# Mutating a nanobody against ClpS

The starting design is a nanobody that sits with its CDR loops and part of its framework against a loop-rich face of ClpS, the Clp protease adapter protein, here from Rhodobacterales. All structures and outcomes are computed rather than measured, with changes in binding reflecting how a prediction model rates each variant's interface.

Target: MALPLGNTRSMLSNVTLMADRKDNDDNDVGVALDVKPKTKRPPLYKVMILNDDFTPMEFVVMVLERFFGMSHAQSFELMLTVHKKGLAVVGVYSHEIAETKVAQVMDFAQRHQHPLQCTMEKE

Starting nanobody: QVQLVETGGGLVQAGGSLRLSCVASGGTSSIDIMGWFRQAPGKERDFVAGINLGDGTTYYQDSVKGRFTISRDNAKNTVYLQMNSLKPEDTAVYYCKARFKRDSESYVSTYVWGRGTLVTVSS

Predicted structure:
């Protein structure tokens, strides 16, 4: 969402500035409070392919190759994971990219008349 | 509990036609796809055709496209498989299968099977 507010050290204390920000150690020196930017990364989202017995395995391999850049061998192995485990994570992306990947896969499956399901969740 | 009952199997000469029916009963609003799988002697069950009960989208294995047609009558909770231009390699026990609607909190699909109906295609 937004960068952390936090702070409040925009006023320089050598120039008699008042600290008006809430900082638990209350800045009493007239120096502007320094607000350090957060170092946390933006949240990431897992994109997942769900097993579906009405979708041919070969179609799952095609999806992995086309939309997730996997080699044929990688795609085959991950398709087997989807089949055995009920799902597999196929990529981790920013929110917007994950939404785009899910939409691309779902549209592709619909156009090719397969009930394959793809979803995302926050990592 | 959803139950599936197949009818329509039998003996037919190559080039002939058969129509299979699958009647669903018991809680049928809980299923979203119905379709057909087949098991030839000594082989695993393979997908044949499916239909989305909501929007009518159909799904086919490549080997039957153009020869088999799946259709539905939602008022009768019935799905049909019209099989034309039958070949000896179509000989199998044909099973109806339904997929339950997925719970939003679950990534695992669940299914129910019918008892099967034998189709024999003589050369």
């Amino acid at each position: 969402m937004a960068l952390p507010l936090g702070n409040t050290r925009s006023m320089l204390s050598n120039v008699t500035l008042m600290a008006d920000r809430k900082d638990n150690d209350d800045n009493d020196v007239g120096v502007a409070l320094d607000v350090k930017p957060k170092t946390k990364r933006p949240p990431l989202y897992k994109v997942m392919i769900l097993n579906d017995d009405f979708t041919p395995m070969e179609f799952v391999v095609m999806v992995l190759e086309r939309f997730f850049g996997m080699s044929h061998a990688q795609s085959f192995e991950l398709m087997l994971t989807v089949h055995k485990k009920g799902l597999a994570v196929v990529g981790v992306y920013s929110h917007e990219i994950a939404e785009t990947k899910v939409a691309q896969v779902m549209d592709f499956a619909q156009r090719h008349q397969h009930p394959l399901q793809c979803t995302m969740e926050k990592e | 509990q959803v139950q599936l009952v197949e009818t329509g199997g039998g003996l037919v000469q190559a080039g002939g036609s058969l129509r299979l029916s699958c009647v669903a009963s018991g809680g049928t609003s809980s299923i979203d796809i119905m379709g057909w799988f087949r098991q030839a002697p000594g082989k695993e069950r393979d997908f044949v055709a499916g239909i989305n009960l909501g929007d009518g989208t159909t799904y086919y294995q490549d080997s039957v496209k153009g020869r088999f047609t799946i259709s539905r009558d939602n008022a009768k909770n019935t799905v049909y498989l019209q099989m034309n231009s039958l070949k000896p390699e179509d000989t199998a026990v044909y099973y109806c299968k339904a997929r339950f609607k997925r719970d939003s909190e679950s990534y695992v699909s669940t299914y129910v099977w019918g008892r099967g109906t034998l189709v024999t295609v003589s050369s």

Numbering runs sequentially along each chain, not by an antibody scheme. The binder's Ile33, Phe37 and Phe47 gather around target Phe54, while its Lys97 and Arg99 form salt bridges with target Asp53 and Asp52, respectively. Each round mutates the template, the best design so far.

1. What follows from Met34→Ile in CDR1 and Arg99→Met in CDR3, when Met34 grazes target Phe54 and Arg99 packs against it while pairing with Asp52? The modelled interface improves greatly, and this becomes the template. Met99 lies against both Asp52 and Phe54, Ile34 has no steady contact, and binder Arg102 moves its hydrogen bond from target Gln117 to the Asn51 backbone. The salt bridge appears dispensable, though neither mutation can take sole credit.

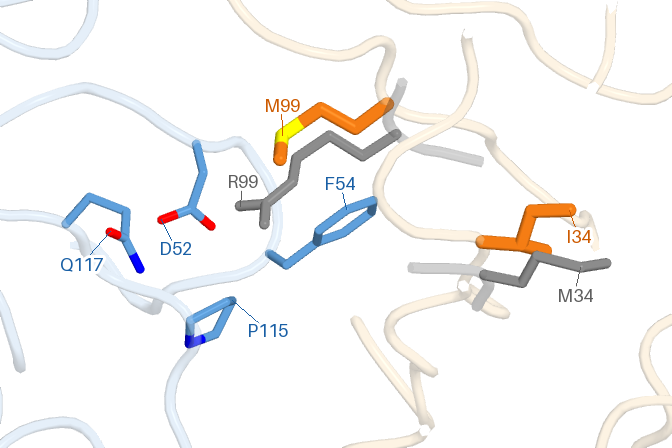
Arg99→Met and Met34→Ile near target Asp52 and Phe54, with old side chains gray, new ones orange and target residues blue. Each close-up shows one of several predicted models, with close polar atoms joined by dashes; some don't hold up in repeat predictions, and the text doesn't count them.

2. Binder Ile33 rests on target Phe54 and Pro115, Gly35 brushes Phe54, and CDR2's Tyr59 covers Gln113, His114 and Pro115. How do Ile33→Thr, Gly35→Ser and Tyr59→Phe fare? The modelled interface deteriorates sharply, with no reliable pose. Polar groups may suit the surroundings of Phe54 poorly, and serine may crowd them.

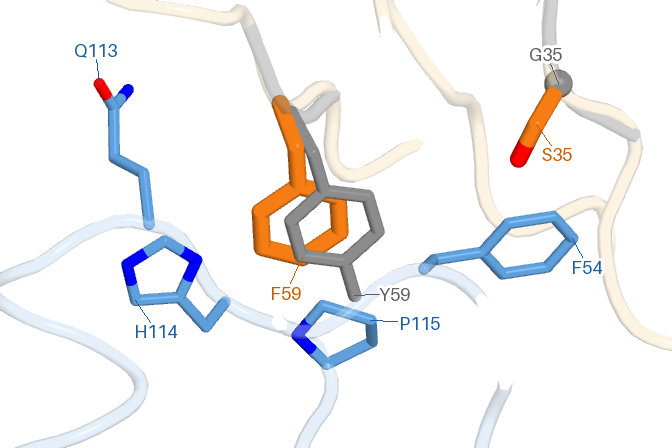
Tyr59→Phe and Gly35→Ser, overlaid on the earlier pose, near target Phe54 and Gln113 to Pro115.

3. What about Arg102→Thr, Ser106→Arg, Tyr107→Phe and Tyr111→Trp, all in CDR3? Arg102 touches target Leu50, Asn51 and Gln117, and Ser106 grazes Leu87. Tyr107 covers Met48, Leu50 and Thr119 and hydrogen-bonds to Glu121, while Tyr111 bonds to the Asp53 backbone. A large deterioration follows, and the model cannot place the binder confidently. Losing several hydrogen-bonding groups together may be responsible.

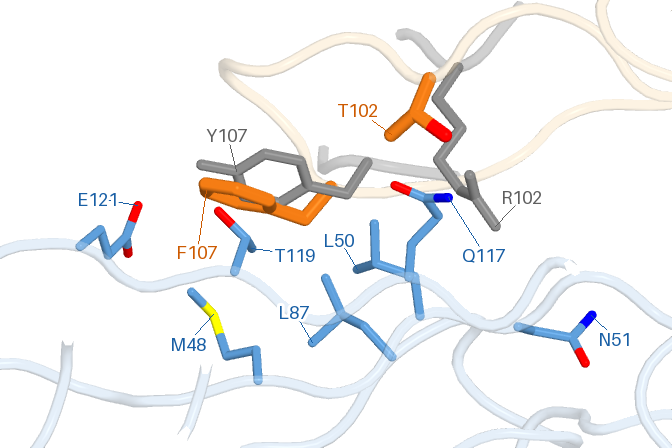
Tyr107→Phe and Arg102→Thr near target Met48, Leu50, Asn51, Gln117 and Glu121.

4. With Met99 against target Asp52 and Phe54, and Tyr111 against Asp53, what do Met99→Leu and Tyr111→Arg do? The modelled interface deteriorates greatly. Leu99 keeps methionine's partners and Arg111 forms a salt bridge with Asp53, but the backbone hydrogen bond goes and the pose shifts. Charge pairing seems a poor substitute for tyrosine's fit.

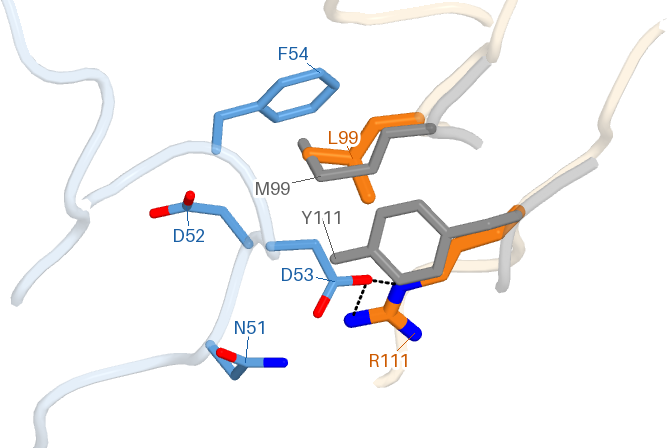
Tyr111→Arg and Met99→Leu beside target Asn51 to Phe54.

5. Ile33 lies on target Phe54 and Pro115, Tyr107 spans the strands from Met48 to Glu121, and CDR3's Thr110 has no steady partner. Where do Ile33→Leu, Tyr107→Leu and Thr110→Lys lead? The modelled interface improves, so all three enter the template. Leu33 keeps the same partners, Leu107 packs only on Leu50, and Lys110 stays free. The bond to Glu121 is apparently unnecessary, but the contacts do not explain the gain.

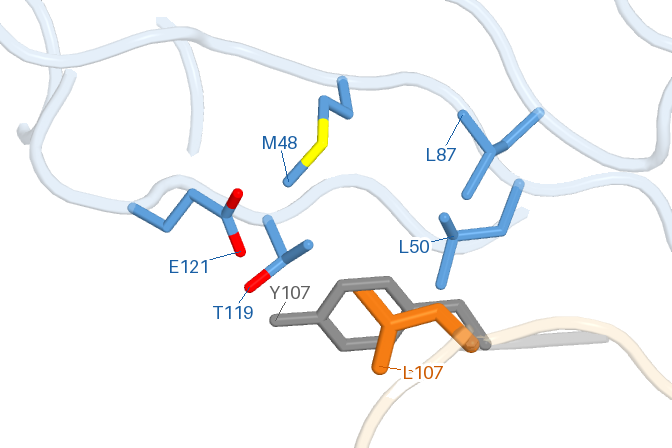
Tyr107→Leu over target Met48, Leu50, Leu87, Thr119 and Glu121.

6. How does the template take Ile34→Met, Met99→Leu, Phe100→Leu and Asp103→Ser? Ile34 skims target Phe54, Met99 packs on Asp52, and the other two, in CDR3, lack steady contacts. The modelled interface deteriorates. Although binder Ser109 and Tyr111 gain hydrogen bonds to the target's Asn51 backbone, Leu99 only brushes Asp52 and Phe54. Branched leucine may fit less well than flexible methionine.

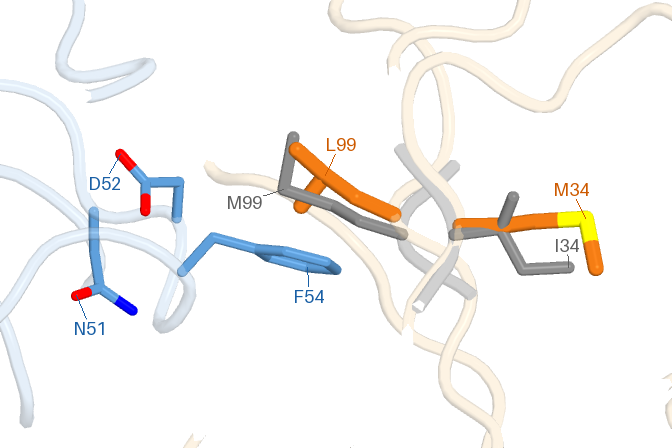
Met99→Leu and Ile34→Met near target Asn51, Asp52 and Phe54.

7. CDR2's Leu53 and CDR3's Asp103 have no steady contacts, while Ser106 and Ser109 graze target Leu87 and Asn51, respectively. What comes of Leu53→Val, Asp103→Thr, Ser106→Asn and Ser109→Ala? The result is an improved modelled interface and a new template. None of the new side chains makes a firm contact, but binder Phe37 now packs on target Asp53, and Val108 on Leu87. The benefit may be indirect, through loop shape.

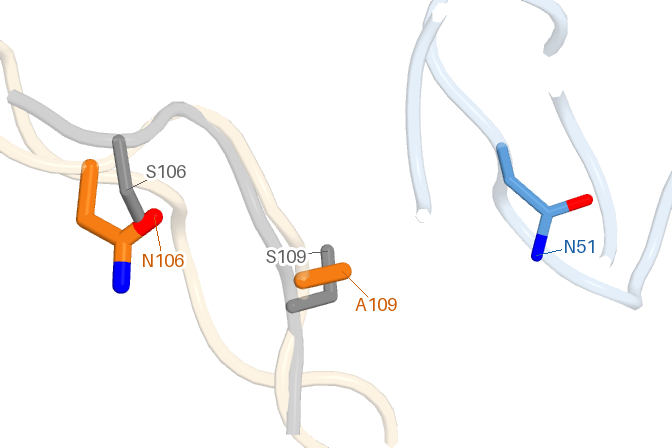
Ser109→Ala and Ser106→Asn, shown with target Asn51.

8. What happens with Ile34→Met, Tyr59→Trp, Leu107→Ser and Tyr111→Leu? Ile34 skims target Phe54, Tyr59 covers Gln113 to Pro115, Leu107 sits on Leu50, and Tyr111 now hydrogen-bonds to Asn51 while packing on Asp53. The modelled interface deteriorates markedly. The pose shifts, Trp59 retains only Pro115, Ser107 scarcely reaches Leu50, and Leu111 loses steady contact. Weakening several anchors at once is the likely cause.

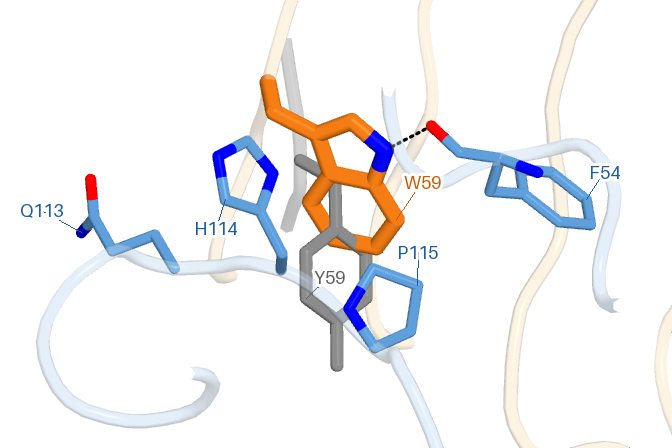
Tyr59→Trp beside target Phe54, Gln113, His114 and Pro115.

9. Gly35 borders target Phe54, Leu107 meets Leu50, and Tyr111 holds Asn51 and Asp53. What is the effect of Gly35→Arg, Leu107→Val and Tyr111→Phe? The deterioration is large, leaving no dependable pose. Arginine probably needs more room than glycine's site offers, and phenylalanine lacks the hydroxyl for a hydrogen bond.

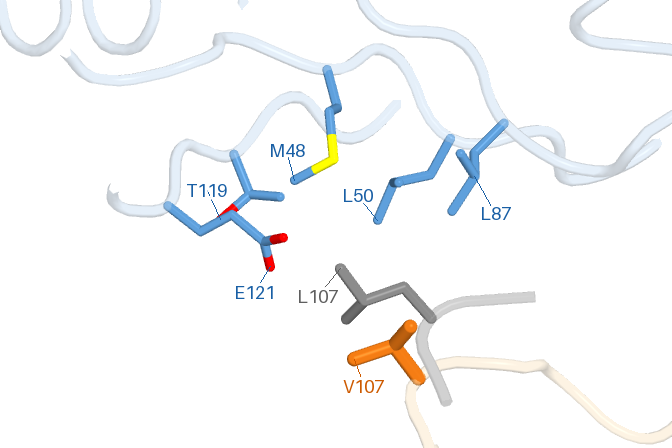
Leu107→Val, overlaid on the earlier pose, near target Met48, Leu50 and Leu87.

10. How do Gly50→Ala in CDR2, Arg102→Phe and Val108→Pro turn out? Gly50 brushes target Phe54, Arg102 packs on Leu50 and bonds to the Asn51 backbone, and Val108 rests on Gly86 and Leu87. The modelled interface deteriorates severely, and placement becomes uncertain. Phenylalanine cannot donate arginine's hydrogen bond, proline may distort CDR3, and even alanine may crowd Phe54.

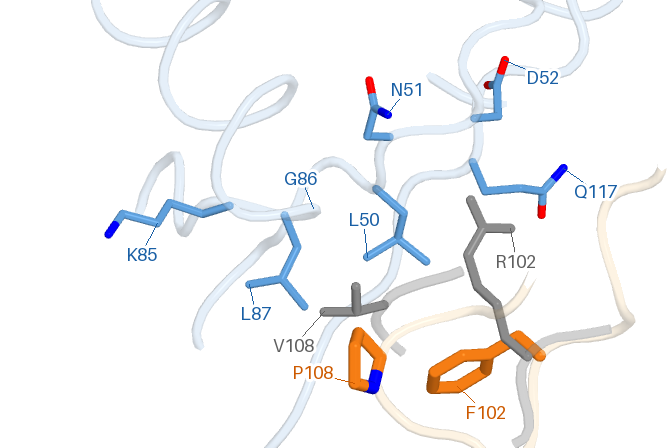
Arg102→Phe and Val108→Pro, overlaid on the earlier pose, near target Leu50, Asn51, Gly86 and Leu87.

11. Gly35 neighbours target Phe54, Leu107 and Val108 cover Leu50, Gly86 and Leu87, and Tyr111 engages Asn51 and Asp53. What do Gly35→Ser, Leu107→Phe, Val108→Leu and Tyr111→His bring? They bring a steep deterioration, with no trustworthy pose. Three sites grow bulkier, so crowding is plausible, and histidine may fall short of Asn51.

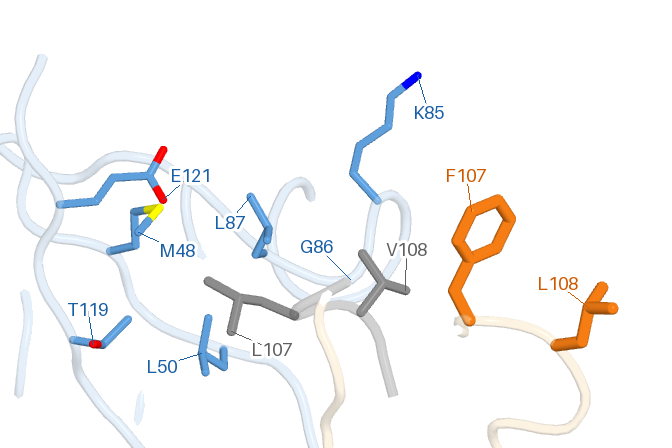
Leu107→Phe and Val108→Leu, overlaid on the earlier pose, near target Leu50, Gly86 and Leu87.

12. What of Leu33→Val, Ile34→Val, Gly35→Tyr and Tyr59→Thr, where the first three residues touch or skim target Phe54 and Tyr59 covers Gln113 to Pro115? Again the modelled interface deteriorates greatly, without a settled pose. Shorter side chains at 33 and 59 may uncover Pro115, while a ring at 35 could obstruct Phe54.

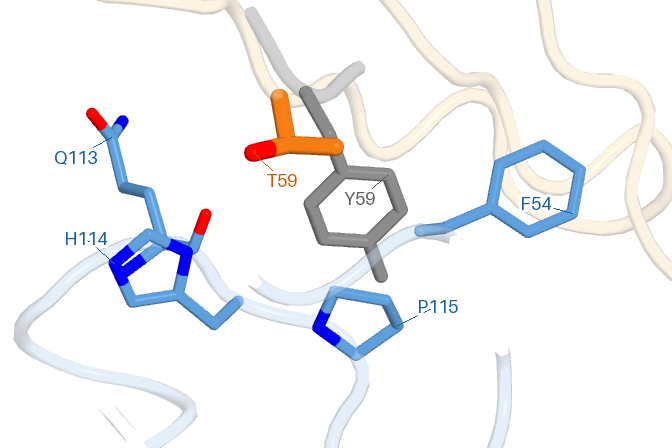
Tyr59→Thr, overlaid on the earlier pose, beside target Phe54 and Gln113 to Pro115.

13. CDR2's Thr57 has no steady partner, Met99 meets target Asp52, and Val108 lies on Gly86 and Leu87. How do Thr57→Asn, Met99→Gln and Val108→Gly compare? The modelled interface deteriorates substantially. Gln99 merely brushes Asp52 to Phe54, Gly108 loses steady contact, and binder Leu107 leaves target Leu50. Valine may therefore support its neighbour's packing as well as its own.

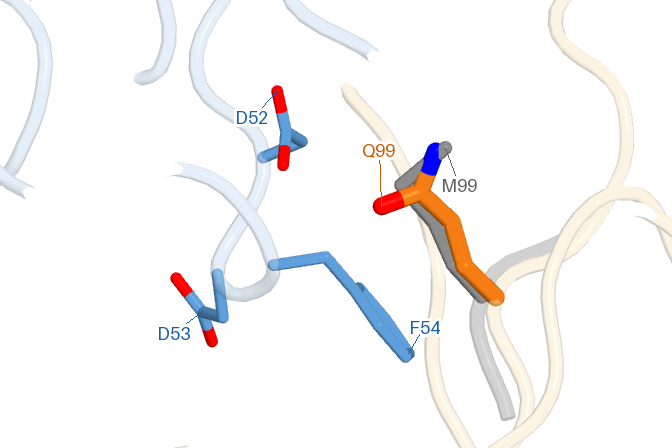
Met99→Gln beside target Asp52, Asp53 and Phe54.

14. What results from Met99→Leu and Tyr111→Leu, given that Met99 touches target Asp52 and Tyr111 engages Asn51 and Asp53? The modelled interface deteriorates. Leu99 still packs on Asp52 and binder Leu107 gains target Met48, but Leu111 only skims Asn51 to Asp53. The lost ring and hydrogen bond probably matter, although Leu99 also appears in two earlier setbacks.

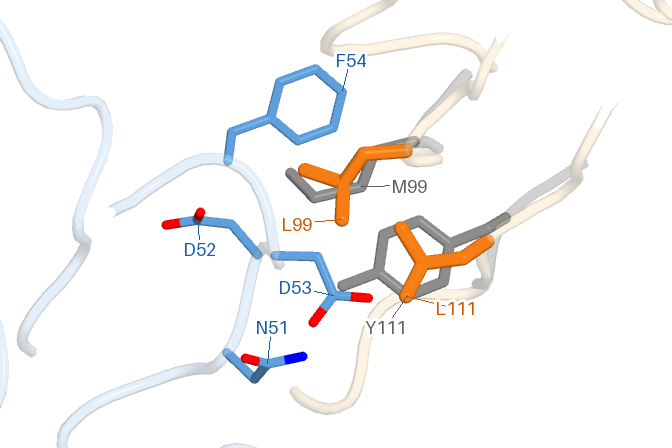
Tyr111→Leu and Met99→Leu beside target Asn51 to Phe54.

15. Gly50 flanks target Phe54, Tyr59 covers Gln113 to Pro115, Lys97 pairs with Asp53, and Tyr111 bonds to Asn51. What follows Gly50→Tyr, Tyr59→Glu, Lys97→Pro and Tyr111→Arg? The modelled interface deteriorates drastically, and no credible pose emerges. Proline cannot form the salt bridge, and a ring at 50 probably crowds Phe54, but the effects cannot be separated.

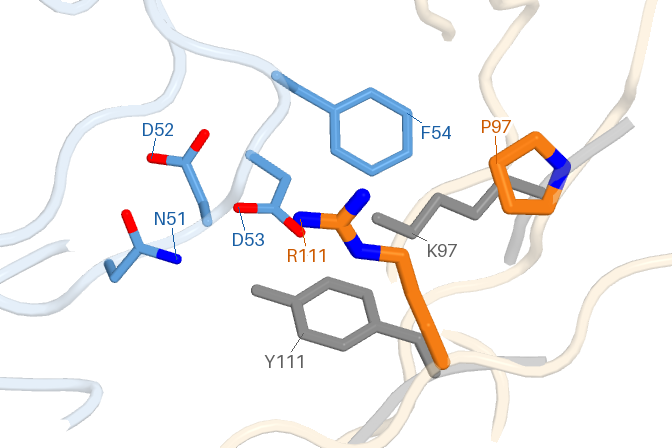
Tyr111→Arg and Lys97→Pro, overlaid on the earlier pose, beside target Asn51 to Phe54.

16. With Leu33 on target Phe54 and Pro115, and Tyr59 along Gln113 to Pro115, how do Leu33→Phe and Tyr59→Asn perform? The modelled interface deteriorates. Phe33 keeps both partners, and Asn59 hydrogen-bonds to His114 and the Phe54 backbone. These bonds, and extra packing elsewhere, seemingly fail to repay the loss of tyrosine's broad face, though Phe33 may share responsibility.

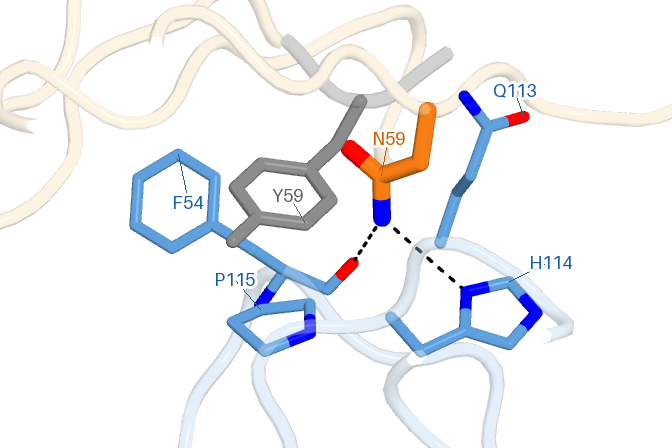
Tyr59→Asn beside target Phe54, Gln113, His114 and Pro115.

17. What happens when Tyr59→Asn accompanies Leu107→Arg and Val108→Trp, replacing the residues on target Gln113 to Pro115, Leu50, and Gly86 and Leu87? A major deterioration results. The pose shifts, Asn59 and Arg107 find no steady partners, and Trp108 keeps only Gly86. Charge and bulk probably suit the patch formed by target Leu50 and Leu87 poorly.

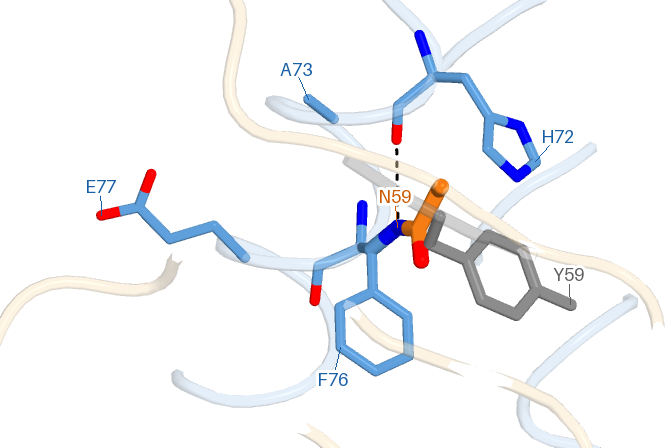
Tyr59→Asn, with the old binder overlaid on the new pose, shown with target His72, Ala73, Phe76 and Glu77.

18. Gly35 skims target Phe54, Lys97 pairs with Asp53, Met99 meets Asp52, and Arg102 holds Leu50 and Asn51. How do Gly35→Met, Lys97→His, Met99→His and Arg102→Phe fare? The modelled interface deteriorates heavily, with no convincing pose. Short, mostly neutral histidine is unlikely to replace lysine's salt bridge, and methionine may crowd Phe54.

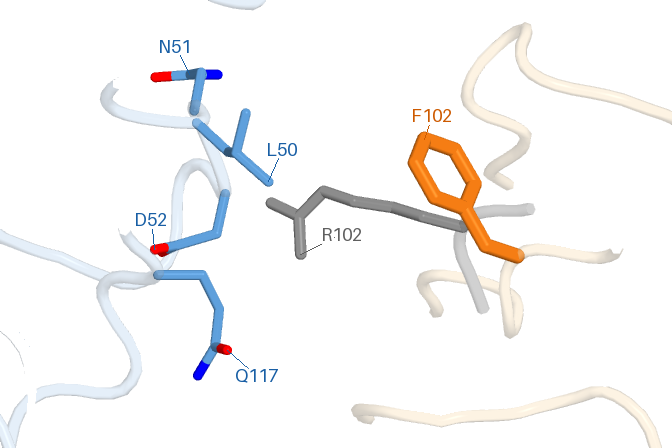
Arg102→Phe, overlaid on the earlier pose, near target Leu50, Asn51, Asp52 and Gln117.

The best design is the template from round 7, combining the mutations of rounds 1, 5 and 7. Its modelled interface is confidently predicted and greatly improved over the start.

Final nanobody: QVQLVETGGGLVQAGGSLRLSCVASGGTSSIDLIGWFRQAPGKERDFVAGINVGDGTTYYQDSVKGRFTISRDNAKNTVYLQMNSLKPEDTAVYYCKAMFKRTSENLVAKYVWGRGTLVTVSS

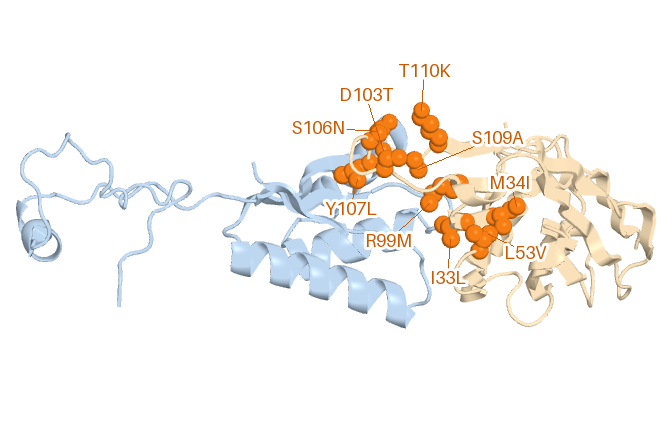
The final complex, with the target pale blue, the binder pale orange and side chains that differ from the start as orange spheres.

The predictions favor a nonpolar pocket for target Phe54, lined by binder Leu33, Phe37 and Phe47, with glycines at 35 and 50. Along target Asn51 to Asp53, they favor lysine at 97 for the salt bridge, flexible methionine at 99, and hydrogen bonds from Arg102 and Tyr111. Tyrosine at 59 suits target Gln113 to Pro115, while modest aliphatic side chains, Leu107 and Val108, suit target Leu50, Gly86 and Leu87.

Since every round combines mutations, these preferences are inferences. They argue against filling either glycine site, replacing either of those tyrosines, putting charge or large bulk at 107 and 108, or trading close packing for extra polar bonds.